Mutations in a minibinder against a Chloroflexota cupin protein

Target, a cupin type-2 domain-containing protein from Chloroflexota: MKVFHLPESVKFDQHRPHAEPLHVDKMGRVLLFGLRPGQTVAEHSAPSSPVYIVVLSGKGIFTGGDGIEHVLGPGAMLVINPDESHAIRALEDALTFVAILHGSPWS

Starting binder, 75 residues: NEERKFRELKRRLKRIMEEFLEEVEEKVDLSPEEKEEIEEELMKAYAAFYMTGSPESKEAFRRLIRRYRRRFGLR

The predicted pose of the binder on its target:
């Protein structure tokens, strides 16, 4: 059993979002994201895994394959479908969220 | 475009990792546990790069492979 205290683990990079790998193996990936205000994750070619996201702090605009923008804050949870294009942008405050994916990063 | 370049960079870094692991398997006498530890560390570093494409995570991944190559005398 691994335990993480997520507020203390959040990191940020200057130019792009920070993705901190909390747990990675052949079965799955757990990543903690830190986005400074205005930073974006612009992944348009979706992974073959669903992406489970839980928002921890701040607010962001989350856009799925249908192009509809959702302004989400702490306590929001979403599922990005396999192969679904998406975009995430931090608003005025730093945005933090956890993302969980199935499988390893190279399969 | 930048998405195409990012996908291409993902493939190149994955190939670099695969070639390194093959070379280690052929030339370095490691226990199965040691091989699994190396693979996990590489998976973790690659996962950090994979989601963001940040220059910092890319360099960390390349530096990790260079460190292992130096440790095992593979240069």
């Amino acid at each position: 059993m691994k335990v993480f205290h997520l507020p203390e683990s959040v990191k940020f990079d200057q130019h792009r979002p920070h993705a901190e790998p909390l747990h990675v193996d052949k079965m799955g990936r757990v990543l903690l994201f830190g986005l400074r205000p205005g930073q974006t994750v612009a992944e348009h070619s979706a992974p073959s895994s669903p992406v489970y996201i839980v928002v921890l702090s701040g607010k962001g605009i989350f856009t799925g394959g249908d192009g509809i923008e959702h302004v989400l804050g702490p306590g929001a949870m979403l599922v990005i479908n396999p192969d679904e294009s998406h975009a995430i942008r931090a608003l005025e405050d730093a945005l933090t969220f956890v993302a969980i994916l199935h499988g390893s990063p190279w399969s | 475009n930048e998405e195409r370049k990012f996908r291409e960079l993902k493939r190149r870094l994955k190939r670099i990792m695969e070639e390194f692991l093959e070379e280690v398997e052929e030339k370095v006498d490691l226990s199965p546990e040691e091989k699994e530890e190396i693979e996990e560390e590489l998976m973790k570093a690659y996962a950090a790069f994979y989601m963001t494409g940040s220059p910092e995570s890319k360099e960390a991944f390349r530096r990790l492979i260079r460190r292992y190559r130096r440790r095992f005398g593979l240069r």

The site spanned target strands carrying Ala19, Pro21, Val24, Leu31, Phe33 and His44, and loops carrying Arg16, Pro105 and Trp106. Helix 2 of the binder supplied most of the starting interface. Helix 1 reached His44 and Trp106, while the loop before helix 3 met Arg16.

All structures and changes in binding were computed, not measured. Each design was compared with the parent sequence, the best so far, and replaced it only if predicted binding improved.

The first design changed lysine 14 to isoleucine in helix 1. The lysine had rested on target Trp106 and hydrogen-bonded to its backbone. The prediction was impaired binding. No reliable pose emerged, but isoleucine's side chain cannot donate that hydrogen bond, which may explain the loss.

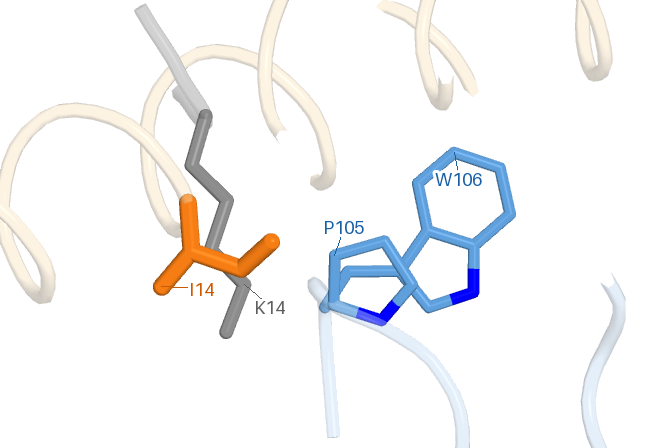
Lysine 14 to isoleucine near Pro105 and Trp106, with the old side chain gray, the new one orange and target residues blue. Throughout, dashed lines are the polar contacts of just the one model drawn; a bond that most other predictions lack is treated as absent in the text.

Tyrosine 50 to glutamate replaced a helix 2 residue that only grazed target Arg29, Pro47 and Pro105. The complex showed improved predicted binding, and the mutation was kept. Glu50 lay against Pro105 and formed a salt bridge with Arg29, suggesting that a complementary charge suited this spot better than a loosely placed ring.

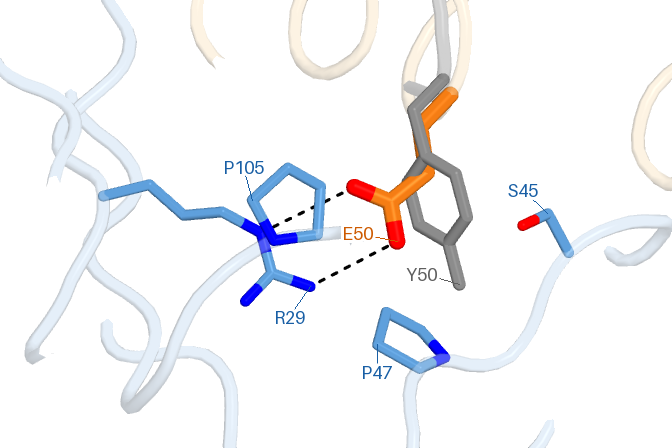
Tyrosine 50 to glutamate beside target Arg29, Pro47 and Pro105.

Tyrosine 46 to aspartate removed a helix 2 ring packed against target Pro105 and Trp106. Predicted binding was much lower. The binder could not be placed with confidence, and a short, charged side chain was probably a poor partner for these nonpolar rings.

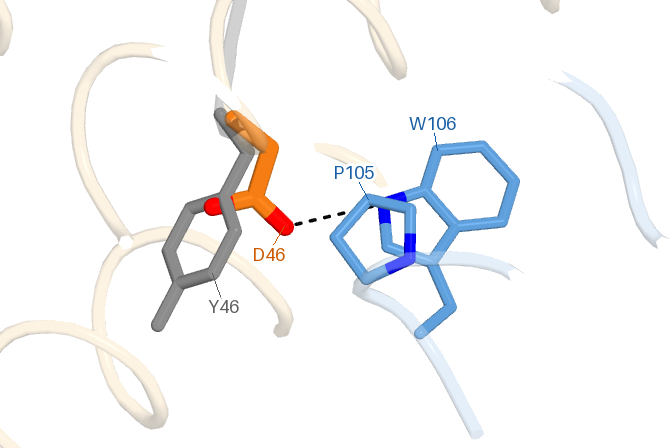
Tyrosine 46 to aspartate beside target Pro105 and Trp106.

Phenylalanine 6 to histidine was paired with methionine 43 to tryptophan. Phe6 in helix 1 had contacted target His44 and Ser45, and Met43 in helix 2 had contacted Asp25, Pro105 and Trp106. The variant was predicted to underperform the parent sequence. Its pose was uncertain, and although the bulky tryptophan may have crowded the interface, either mutation could have been responsible.

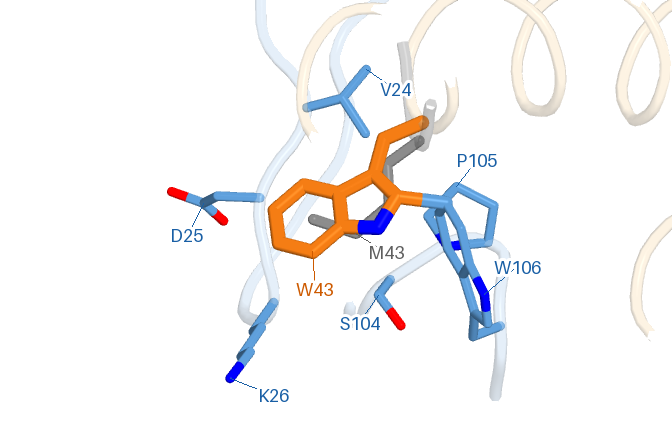
Methionine 43 to tryptophan near target Asp25, Pro105 and Trp106.

Glutamate 3 to aspartate shortened a helix 1 side chain lying against target His44. This variant was expected to bind about as tightly as the parent sequence and was set aside. Asp3 kept the contact and hydrogen-bonded to His44, so either acid seemed able to serve.

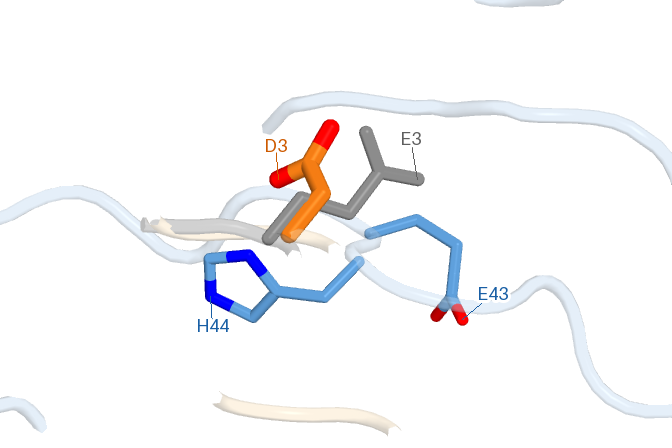
Glutamate 3 to aspartate beside target Glu43 and His44.

Alanine 48 to valine enlarged a helix 2 residue touching target Pro21. Modelling indicated improved binding, and valine was carried forward. It reached both Ala19 and Pro21, plausibly covering this nonpolar surface more fully. Elsewhere, binder Glu56 gained a salt bridge with target Arg16, while binder Thr52 lost its packing against Ala19.

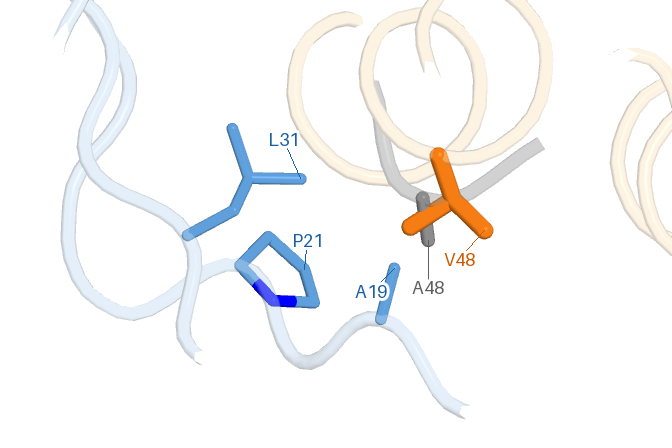
Alanine 48 to valine near target Ala19, Pro21 and Leu31.

Methionine 43 to glutamate altered a side chain now nestled among target Val24, Asp25, Pro105 and Trp106. The modelled complex showed impaired binding. Glu43 touched Val24 and hydrogen-bonded to Trp106 but lost Asp25 and Pro105, and binder Lys14 lost its hydrogen bond to Trp106. An acid was probably ill suited to a largely nonpolar patch beside Asp25.

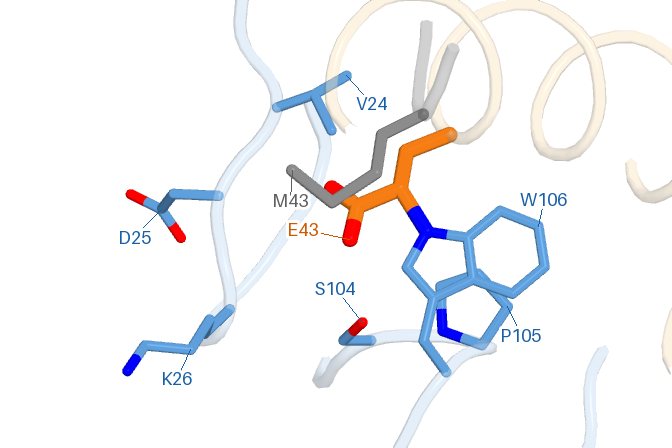
Methionine 43 to glutamate among target Val24, Asp25, Pro105 and Trp106.

Methionine 17 to glutamine changed a helix 1 contact with target Trp106. Computed binding was higher, and this design became the parent sequence. Gln17 still lay against Trp106, while binder Glu3 gained a hydrogen bond to target Ser45 and binder Ala47 met target Leu31. The contact at position 17 did not itself explain the gain.

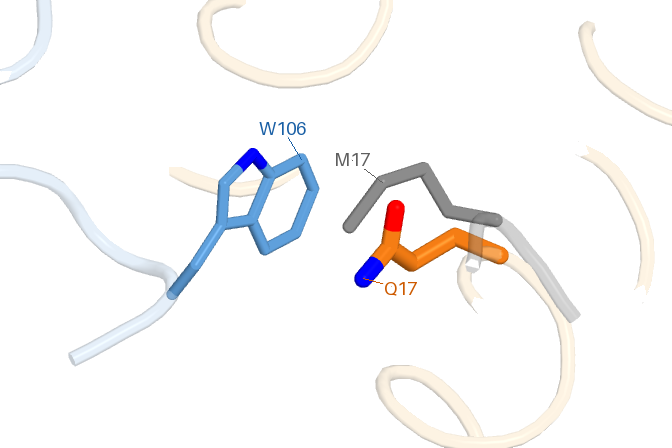
Methionine 17 to glutamine beside target Trp106.

Lysine 44 to leucine replaced a helix 2 residue lying across target Pro21 and Val24. Predicted binding fell short of the parent sequence. Leu44 kept both contacts, but binder Val48 lost Pro21, and helix 1 both gained and lost interactions. These mixed shifts offered no clear cause.

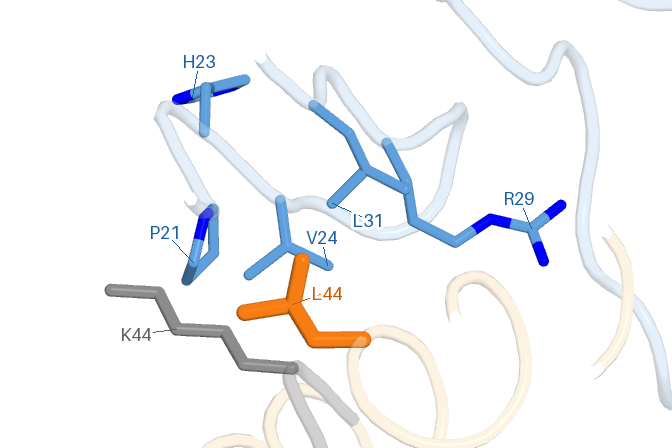
Lysine 44 to leucine near target Pro21 and Val24.

Glutamate 2 to arginine reversed a helix 1 charge that had no stable target contact. The variant was predicted to bind about as tightly as the parent sequence and was not kept. Arg2 only brushed target Glu43, probably too lightly to matter.

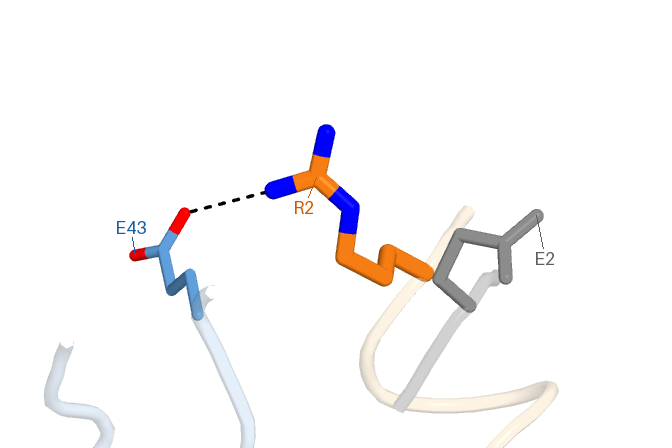
Glutamate 2 to arginine near target Glu43.

Valine 48 to glutamine accompanied threonine 52 to asparagine in helix 2. Val48 had covered target Ala19 and Pro21, while Thr52 had skimmed Ala19, Phe33, Val41 and His44. The calculation gave severely impaired binding. No dependable pose was found. Polar amides may have suited this mostly nonpolar surface poorly, though their effects could not be separated.

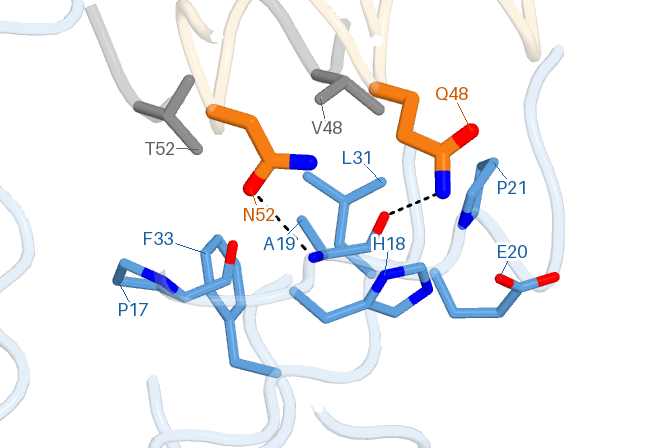
Valine 48 to glutamine and threonine 52 to asparagine near target Ala19, Pro21 and Phe33.

Glutamate 50 to tryptophan replaced the residue that paired with target Arg29 and touched Pro47 and Pro105. The complex showed greatly impaired predicted binding. Its geometry was uncertain, but the result, like the earlier comparison with tyrosine, suggested that Arg29 favored an acid over a large ring.

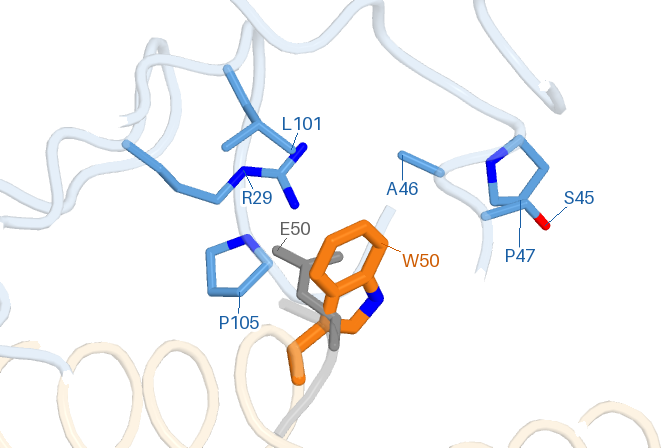
Glutamate 50 to tryptophan beside target Arg29, Pro47 and Pro105.

The next design combined tyrosine 46 to phenylalanine, serine 54 to aspartate in the loop, and serine 57 to aspartate in helix 3. Tyr46 had rested on target Pro105 and Trp106, and neither serine had a lasting target contact. Predicted binding was higher, and all three were retained. Phe46 preserved the ring contacts, and both aspartates formed salt bridges with target Arg16. Charge pairing plausibly helped, although no mutation was tested alone.

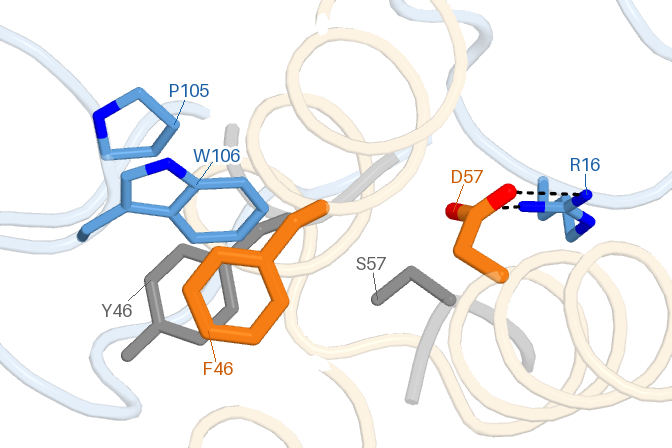
Tyrosine 46 to phenylalanine and serine 57 to aspartate with target Arg16, Pro105 and Trp106.

Arginine 7 to glutamate in helix 1 came with glutamate 40 to arginine in helix 2. The old residues had grazed target Ser45 and Val24, respectively. The variant outperformed the parent sequence in predicted binding and replaced it. Glu7 hydrogen-bonded to Ser45 despite the like charge of nearby target Asp83, while Arg40 remained peripheral. Binder Met51 gained a backbone hydrogen bond with target His44 and packing against Pro47 and Val51. These gains may have outweighed packing lost elsewhere, but neither mutation could be credited alone.

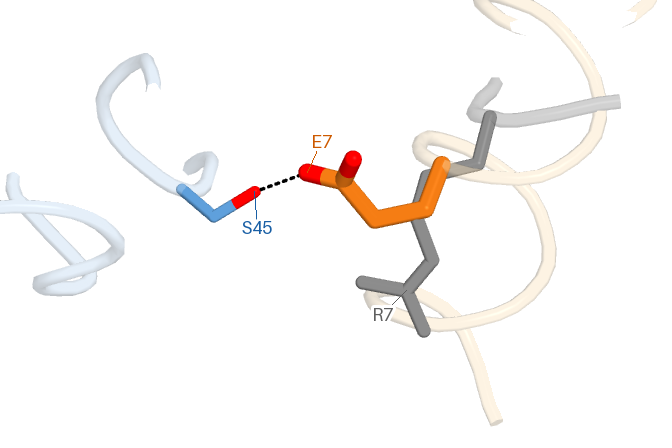
Arginine 7 to glutamate beside target Ser45.

Alanine 47 to aspartate changed a helix 2 residue lightly touching target Val24, Arg29 and Leu31. The variant was expected to bind less tightly than the parent sequence. Asp47 formed a salt bridge with Arg29 and met Leu31 and Pro105, but binder Met43 and Glu50 lost packing against target Asp25 and Pro105, respectively. Burying a charge and disturbing neighbors may have cost more than the bridge returned.

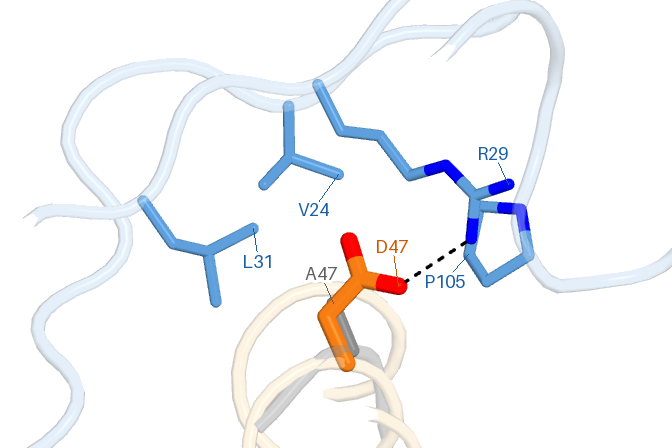
Alanine 47 to aspartate among target Val24, Arg29, Leu31 and Pro105.

Glutamate 2 to arginine recurred in the newer parent sequence, where Glu2 still lacked a consistent target partner. Modelling indicated unaltered binding, and glutamate stayed. Arg2 found no partner either, consistent with a position outside the interface.

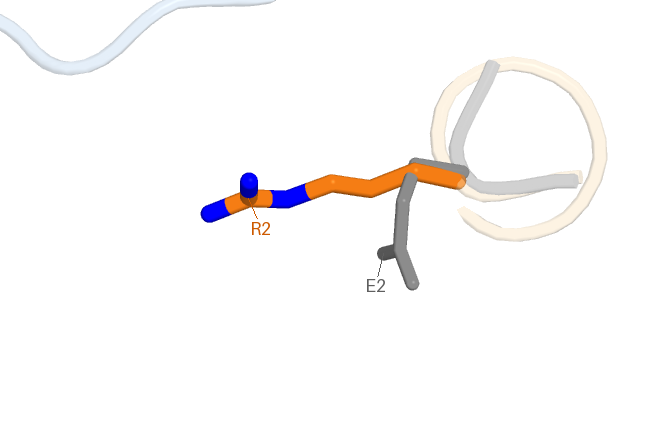
Glutamate 2 to arginine, with no target residue close enough to draw.

Lysine 10 to arginine altered a helix 1 residue that skimmed target Ala46 and Pro47. The modelled complex showed impaired binding. Arg10 hydrogen-bonded to the backbone of target Ser45 while binder Glu7 lost its bond to that residue, possibly an unfavorable exchange.

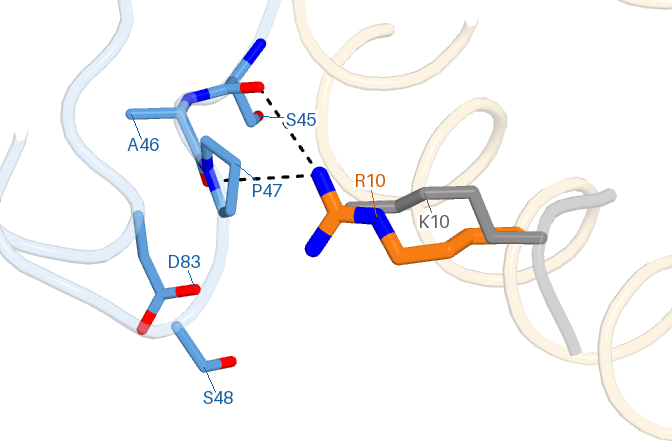
Lysine 10 to arginine near target Ser45, Ala46 and Pro47.

Lysine 44 to tryptophan, alanine 47 to arginine and aspartate 54 to tyrosine were made together. Lys44 had lain across target Pro21 and Val24, Ala47 had grazed Val24, Arg29 and Leu31, and Asp54 had paired with Arg16. Predicted binding was far lower. With no trustworthy pose, crowding, repulsion from Arg29 and loss of a salt bridge all remained possible causes.

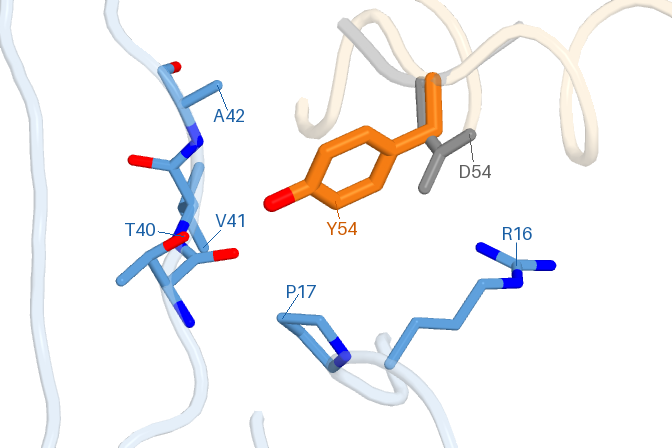
Aspartate 54 to tyrosine, laid onto the earlier design's pose, near target Arg16, Pro17 and Val41.

The best design overall had this sequence: NEERKFEELKRRLKRIQEEFLEEVEEKVDLSPEEKEEIERELMKAFAVFEMTGDPEDKEAFRRLIRRYRRRFGLR

It differed from the start by Glu7, Gln17, Arg40, Phe46, Val48, Glu50, Asp54 and Asp57. Its predicted binding was far better than that of the starting binder, and its interface was modelled with confidence.

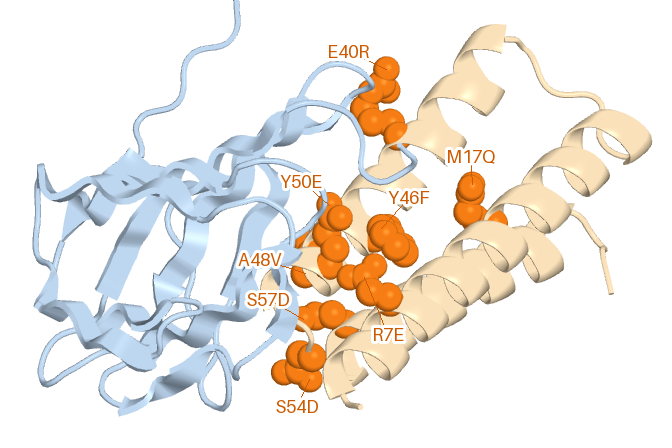
The final complex, with the target pale blue, the binder pale orange and side chains that differ from the start as orange spheres.

Overall, the predictions favored a nonpolar face on helix 2, with acids placed opposite the target's arginines. Binder Met43 and an aromatic ring at 46 covered target Pro105 and Trp106, and a small branched side chain at 48 covered Ala19 and Pro21. Binder Met51, never varied, lay among target Leu31, Phe33, Pro47, Val51 and Leu101. Glutamate at 50 paired with target Arg29, and aspartates at 54 and 57 with Arg16. In helix 1, lysine at 14 and glutamine at 17 were favored beside target Trp106, while binder Phe6 and Glu7 met target His44 and Ser45.

The predictions disfavored acids at binder positions 43, 46 and 47, even where a salt bridge formed, as well as a large ring at 50 and the tested replacements of lysines 10, 14 and 44. Amides at 48 and 52, and bulky residues at 43, 44, 47 and 54, also fared poorly, although those were examined only in combinations.